# Designing a minibinder against a bacterial phytanoyl-CoA dioxygenase family protein

Target sequence (possibly one domain of the protein): MTPEAVLTHQARVLSQGQRESYFSKGYVVVEAMFGPGELAAIRTVVHEFIERSKQETCSGEVFDLAPGHSADSPRLRRLRRPHQHHPLFWKIASGVLADVAADLVGPDVVFHHSKLNFKWNDGHDQVDWHQDIQFYPNSNYSPVTIGLLL

Starting binder: PGLWYRRPPTAAELRAFIAHLRAERDRYREARRNYTGSDWRVISDLDYEIEELDLVIEEAEEELAEAEEAEARQ

Folding the sequences together gives this model.
């Protein structure tokens, strides 16, 4: 859907400036989308999944493992389809983020998929992660990917 | 949960969506077949994309069958 066509629909969440920034630059950053309590809950759930991954010796339906993964030193590449494994992730995807997607690519959107990507720092227990959430408009197939950086 | 949408897509929209997804999966399958390197991240990412598209296409085909049946009754 063209930027002109998308703008014929009233925005649900984004400001006019945010939509125009996306159309002119190819991206937009939205700060403070979630409050501190929500962020803490998300982080807690992610760390619970990291703990659960310690039981896995090979990649499967939930986790893609990275080399060196063990119960003593978990190393993940990805958590697959988090929205199917904990209700918090579905609440995030189907709520305000679906409205953001609709404001950028059309009013009618399809949730496509979601994943958590992980990066472990070499020789440390510190882990960085982010969630990718992808939507398509019903009427064409120019997707938007929302990166949730915490 | 499978596919989620605010307005149920029509059968025509689902057919076009499935065609798009199949083309995308073909591109990932080709990239995977042609990859001769050993970077585990590349292999993991390509396998993930193909497997995810397999699931989404299967779900969309189920939705298409339901949409076609409903539209035939109208």

All structures and effects on binding here were computed rather than measured, and reflect how a structure prediction model judged each interface.

## Leucine in place of Glu13, asparagine in place of Val56

When leucine went in place of the binder's Glu13 and asparagine in place of Val56, predicted binding weakened. Position 13, in the first helix, traded a backbone hydrogen bond with the target's Tyr141 for contact with Asn138. Asn56, in the second helix, added hydrogen bonds to the target's Arg81 and His112, but these apparently did not compensate. The starting design stayed.

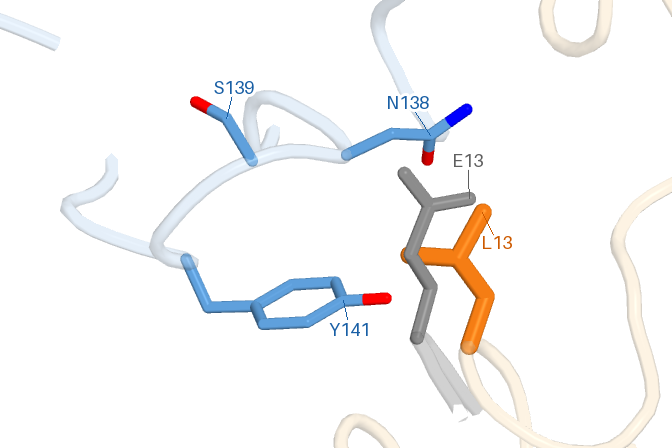
Leucine in place of Glu13, with the old side chain gray, the new one orange and the target's Asn138, Ser139 and Tyr141 blue. Here and below, any dashes link polar atoms that lie close in one sampled model; only those that persist from model to model count as bonds in the text.

## Aspartate in place of Leu55

With aspartate in place of Leu55, the binder was predicted to underperform the starting design. Both side chains lay against the target's Arg81, and aspartate added a salt bridge, so the contacts alone do not explain the decline. Aspartate is a poor helix former, which may have outweighed the new charge pair. Leu55 stayed.

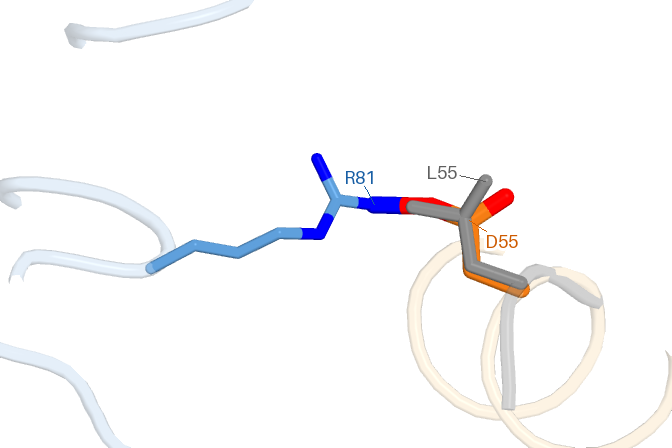
Aspartate in place of Leu55, beside the target's Arg81.

## Asparagine in place of Phe17, aspartate in place of Arg41

For asparagine in place of Phe17 and aspartate in place of Arg41, predicted binding improved. Phe17 had rested against the target's Val110, Tyr136 and Tyr141. Asn17 kept the Tyr136 contact, and its amide hydrogen-bonded to the target backbone at Pro137, Asn138 and Tyr141. In the second helix, Arg41 had leaned on the target's Arg77, a like charge, whereas Asp41 formed a salt bridge with it. Either replacement could have helped, and both were carried forward.

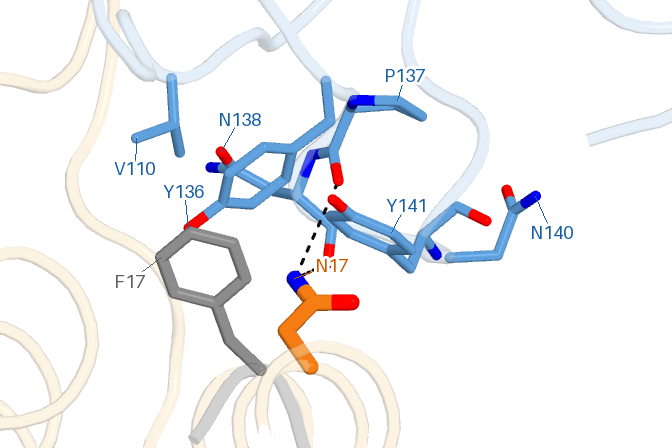
Asparagine in place of Phe17, with target residues including Val110, Tyr136, Pro137, Asn138 and Tyr141.

## Glutamate in place of Pro8, aspartate in place of Glu52, tyrosine in place of Leu55

When glutamate went in place of Pro8, aspartate in place of Glu52 and tyrosine in place of Leu55, modelled binding weakened sharply. Glu52's salt bridge with the target's Arg81 vanished, perhaps because aspartate was too short, and Asp52 hydrogen-bonded to His113 instead. Tyr55 added contact with the target's Gln84, while loop position 8 still only grazed Asn138. The variant was dropped.

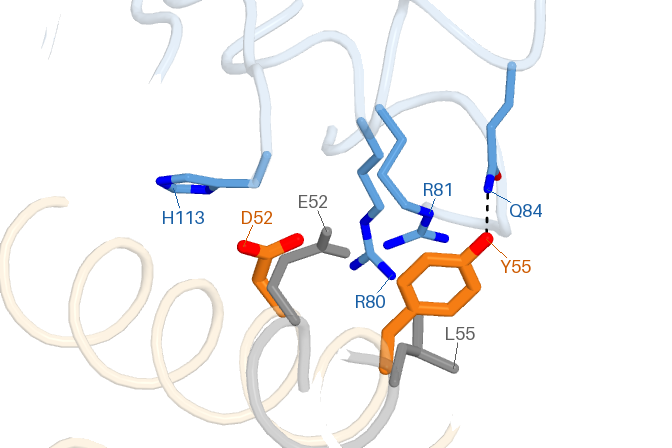
Aspartate in place of Glu52 and tyrosine in place of Leu55, near the target's Arg80, Arg81, Gln84 and His113.

## Phenylalanine in place of Gly2, asparagine in place of Glu13

With phenylalanine in place of Gly2 and asparagine in place of Glu13, the binder was predicted to fall far behind the best design so far. Gly2, in the N-terminal strand, had hardly met the target. Phe2 settled against the target's Ala93, Leu97 and Phe111, but the pose shifted, and the binder's Arg7 and Pro9 lost their hold on Asn138. Asn13 moved from the target's Asn138 and Ser139 to Asn140. New hydrophobic contact seemingly came at the expense of the existing fit, and neither replacement was kept.

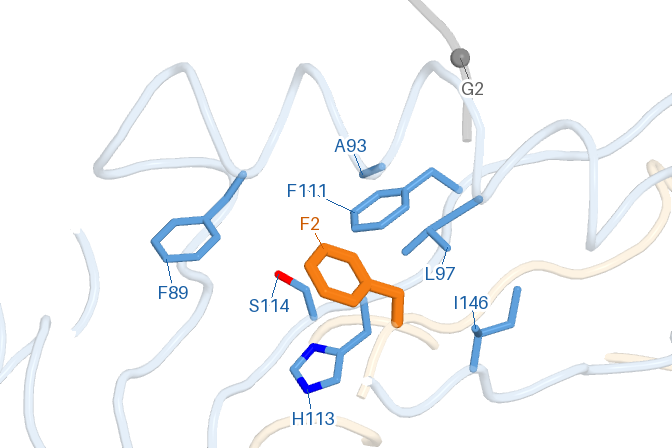
Phenylalanine in place of Gly2 near the target's Ala93, Leu97 and Phe111, with the old binder laid onto the new pose.

## Arginine in place of Tyr5

For arginine in place of Tyr5, computed binding improved. Tyr5, in the loop after the strand, had made a backbone hydrogen bond with the target's Val109. Arg5 instead formed a salt bridge with Asp99, and the binder's Arg7 gained a backbone hydrogen bond to Asp108. Pairing with this acidic patch probably outweighed the nearby positive charge of the target's Arg12. Arg5 was carried forward.

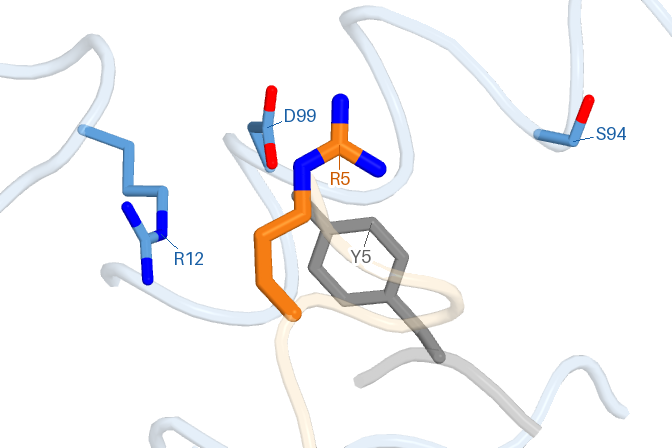
Arginine in place of Tyr5 near the target's Arg12, Ser94 and Asp99, with the old binder laid onto the new pose.

## Alanine in place of Pro1, glutamine in place of Arg7, threonine in place of Leu21

When alanine went in place of Pro1, glutamine in place of Arg7 and threonine in place of Leu21, predicted binding dropped steeply. Gln7 lost arginine's salt bridge with the target's Asp108 and its backbone hydrogen bonds to Asp108 and Asn138. The smaller Thr21, in the first helix, no longer reached the target's Tyr141, while position 1 remained marginal. The blame could not be divided, and the variant was set aside.

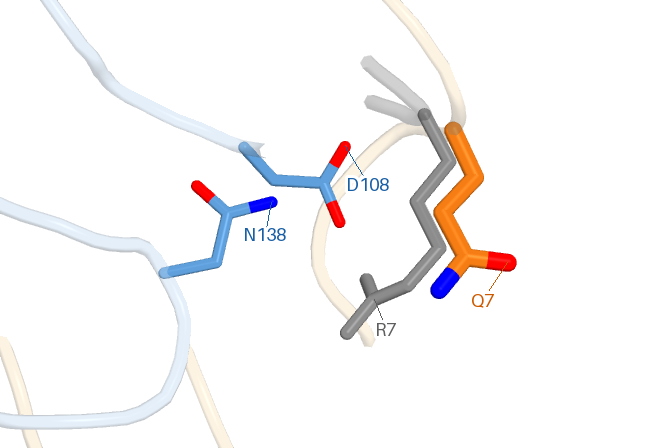
Glutamine in place of Arg7, beside the target's Asp108 and Asn138.

## Threonine in place of Pro9, tyrosine in place of Glu51, glutamine in place of Glu52

With threonine in place of Pro9, tyrosine in place of Glu51 and glutamine in place of Glu52, the binder was expected to trail the best design so far. Thr9 preserved the loop's contact with the target's Asn138. The neutral residues at 51 and 52 both touched Arg81, but the salt bridges to the target's Arg80 and Arg81 were gone. Removing both acids from beside this basic patch was a plausible cause. Nothing was kept.

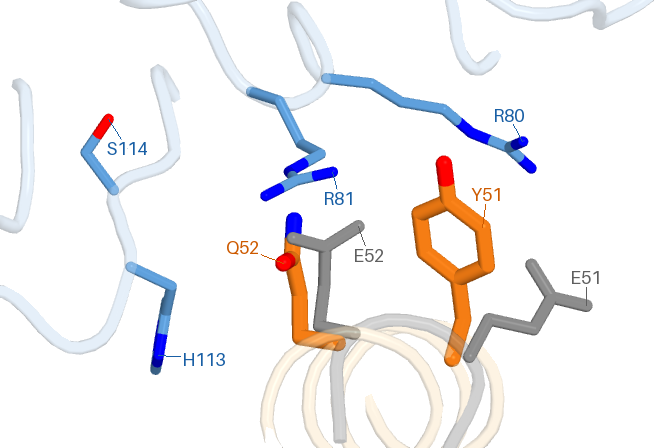
Tyrosine in place of Glu51 and glutamine in place of Glu52, near the target's Arg80, Arg81, His113 and Ser114.

## Tyrosine in place of Trp4, threonine in place of Ile43, arginine in place of Glu51

For tyrosine in place of Trp4, threonine in place of Ile43 and arginine in place of Glu51, predicted binding improved. By now Trp4 only brushed the target's Val109 and Val110, whereas Tyr4 lay against Asp108 and Asn138. The binder's Pro1 gained a backbone hydrogen bond with the target's Phe111, and Leu3 met Trp90.

Position 43 made no steady contact before or after, and Arg51 exchanged a salt bridge with the target's Arg80 for a like-charge encounter. A better-seated strand was therefore the likeliest explanation, though no replacement was tested alone. All three were carried forward.

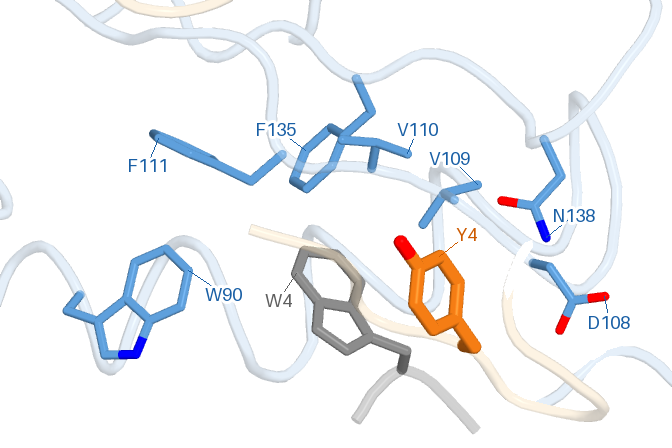
Tyrosine in place of Trp4, with target residues including Trp90, Asp108, Val109, Val110, Phe111 and Asn138.

## Tyrosine in place of Leu3, tryptophan in place of Pro8

When tyrosine went in place of Leu3 and tryptophan in place of Pro8, modelled binding weakened. Leu3 had nestled against the target's Trp90, Ser94 and Phe135 and paired backbones with Val109. Tyr3, possibly too bulky, made no steady contact, and the binder's Pro1 let go of Phe111. Trp8 skimmed the target's Asn138 much as proline had. The variant was dropped.

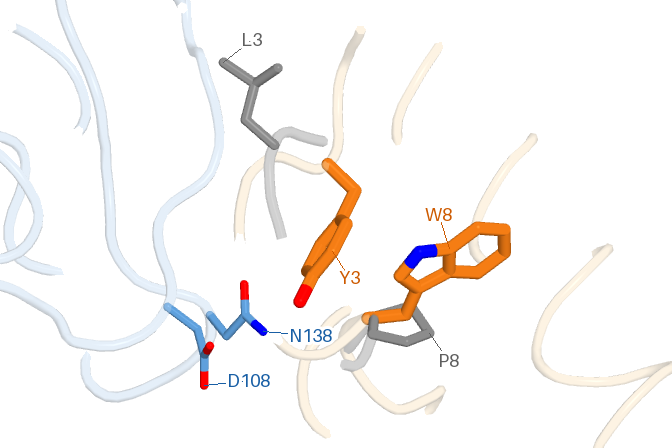
Tyrosine in place of Leu3 and tryptophan in place of Pro8, with the target's Asp108 and Asn138 and the old binder laid onto the new pose.

## Glutamate in place of Leu3, histidine in place of Tyr4, alanine in place of Glu13

With glutamate in place of Leu3, histidine in place of Tyr4 and alanine in place of Glu13, the binder was predicted to do far worse than the best design so far. Neither Glu3 nor His4 held the target, Pro1 came loose too, and Ala13 only grazed the target's Ser139 and Asn138. A charge at position 3 probably suited the aromatic patch poorly. None of these was kept.

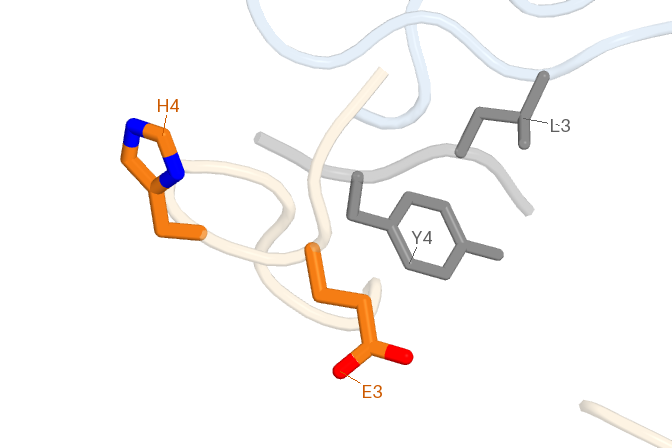
Glutamate in place of Leu3 and histidine in place of Tyr4, with the old binder laid onto the new pose and no target residue close enough to draw.

## Phenylalanine in place of Arg5, isoleucine in place of Glu13, alanine in place of Leu21

For phenylalanine in place of Arg5, isoleucine in place of Glu13 and alanine in place of Leu21, computed binding suffered badly. In the best design so far, Arg5 formed salt bridges with the target's Asp99 and Asp103. Uncharged Phe5 merely rested on Val109, and the strand lost its backbone pairing at Pro1 and Leu3. Ile13 loosened from the target's Ser139, and Ala21 lost Tyr136. Any of these losses could have contributed, and the variant was discarded.

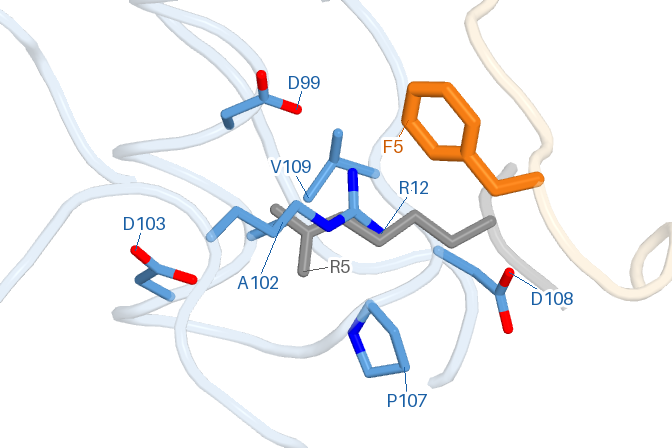
Phenylalanine in place of Arg5, with target residues including Arg12, Asp99, Asp103 and Val109.

## Methionine in place of Leu3

When methionine went in place of Leu3, predicted binding weakened. Met3 left the patch around the target's Trp90 and Phe135 and only brushed Arg12, while the binder's Pro1 lost Trp90 and Phe111. Since methionine is also hydrophobic, this lone replacement suggested that leucine's compact, branched shape helped seat the strand. Leu3 stayed.

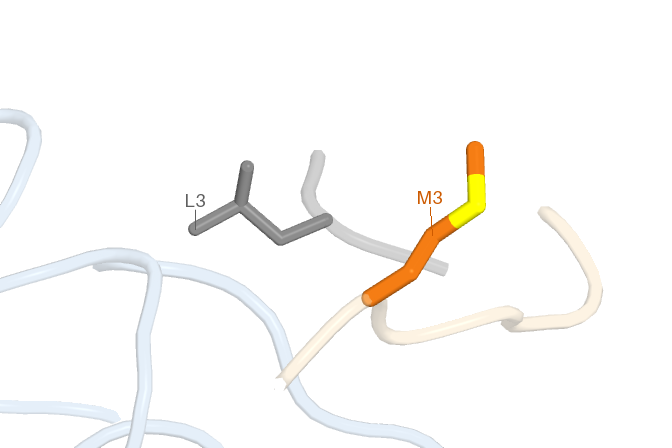
Methionine in place of Leu3, with the old binder laid onto the new pose and no target residue close enough to draw.

## Lysine in place of Pro1, leucine in place of Asp41

With lysine in place of Pro1 and leucine in place of Asp41, the binder was expected to lag far behind the best design so far. Lys1 gave up proline's contacts with the target's Trp90 and Phe111, and the strand slipped, with Leu3 pairing with Phe111 rather than Val109. Leu41 touched the target's Arg77 but could not form a salt bridge. Both regions may have paid a price, and neither replacement was kept.

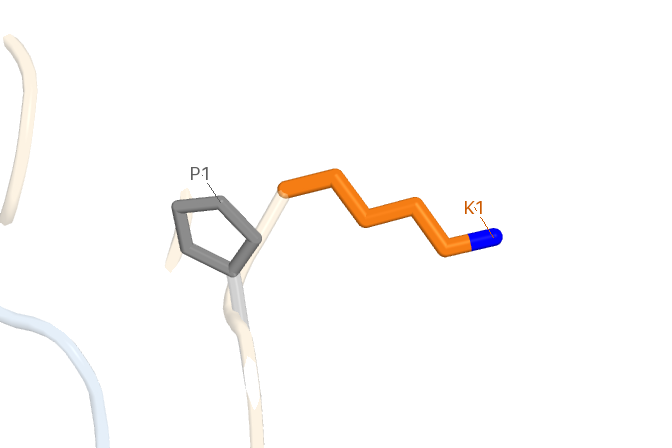
Lysine in place of Pro1, with the old binder laid onto the new pose and no target residue close enough to draw.

## Methionine in place of Arg7, threonine in place of Leu21, methionine in place of Glu52

For methionine in place of Arg7, threonine in place of Leu21 and methionine in place of Glu52, modelled binding fell sharply. Met7 retained the backbone hydrogen bonds to the target's Asp108 and Asn138, so the other positions looked more suspect. Thr21 lost the target's Tyr136 and Tyr141, and Met52 traded salt bridges with Arg80 and Arg81 for a position against His112 and His113. The strand's backbone pairing also broke, and the variant was dropped.

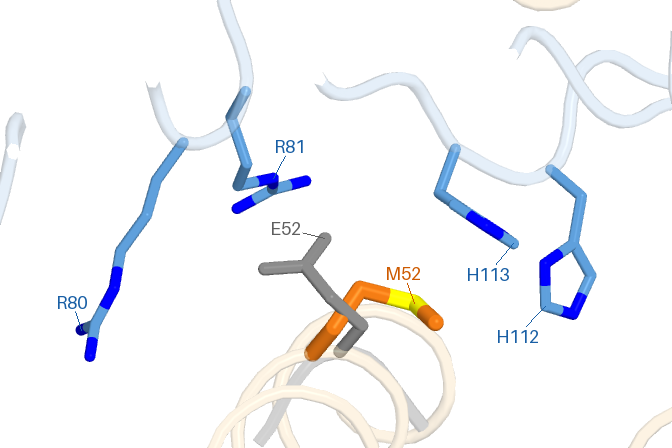
Methionine in place of Glu52, near the target's Arg80, Arg81, His112 and His113.

## Methionine in place of Trp40

When methionine went in place of Trp40, predicted binding weakened greatly. Trp40, in the second helix, had spread across the target's Leu65, Ala66, Pro67 and Arg77. Met40 scarcely reached Arg77, and the binder's Asp45 lost its salt bridge there. The broad indole ring probably anchored this end of the helix in a way a thin, flexible chain could not. Trp40 stayed.

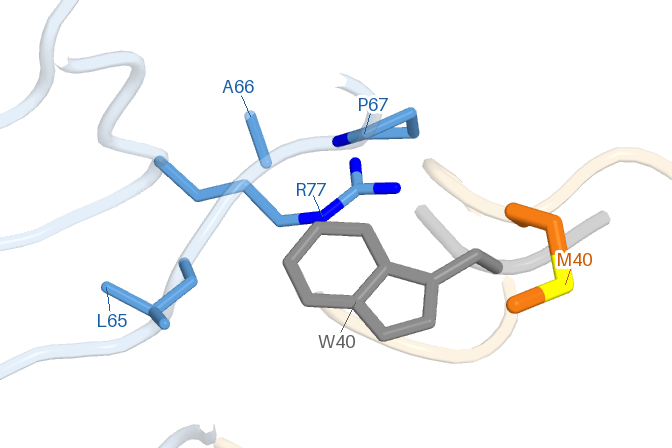
Methionine in place of Trp40, with the target's Leu65, Ala66, Pro67 and Arg77.

## The best design and what the target wants

The best design overall carried Tyr4, Arg5, Asn17, Asp41, Thr43 and Arg51. It was predicted to bind far better than the starting design, with a confidently modelled interface.

Final binder: PGLYRRRPPTAAELRANIAHLRAERDRYREARRNYTGSDWDVTSDLDYEIRELDLVIEEAEEELAEAEEAEARQ

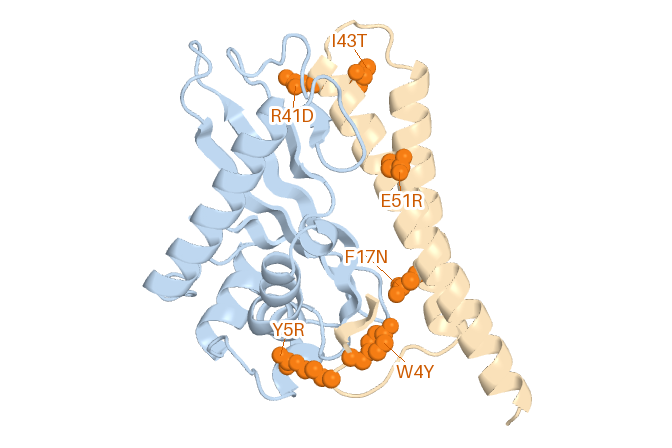
The whole final complex, with the target pale blue, the binder pale orange and side chains that differ from the start as orange spheres.

At the binder's N-terminus, the predictions favored a strand paired with the target's Val109 and Phe111, with Pro1 and Leu3 against Trp90 and a positive side chain at position 5 facing Asp99 and Asp103. In the first helix, they favored an amide at 17 to meet the target backbone and leucine at 21 against Tyr136 and Tyr141, though neither was tested alone.

In the second helix, they favored a large aromatic at 40, leucine at 55, and acids at 41 and 52 facing the target's Arg77, Arg80 and Arg81. The binder's Asp45 and Tyr48 also lay along this basic stretch but were never varied. An acid at 51 appeared dispensable.

The clearest things to avoid were replacing Leu3, slimming Trp40 to methionine and putting aspartate at 55. Variants that altered Glu13 or Glu52, or shrank Leu21, also lost predicted binding, always alongside other replacements. Overall, the predictions favored side chains that matched the local charge and shape while keeping the strand seated.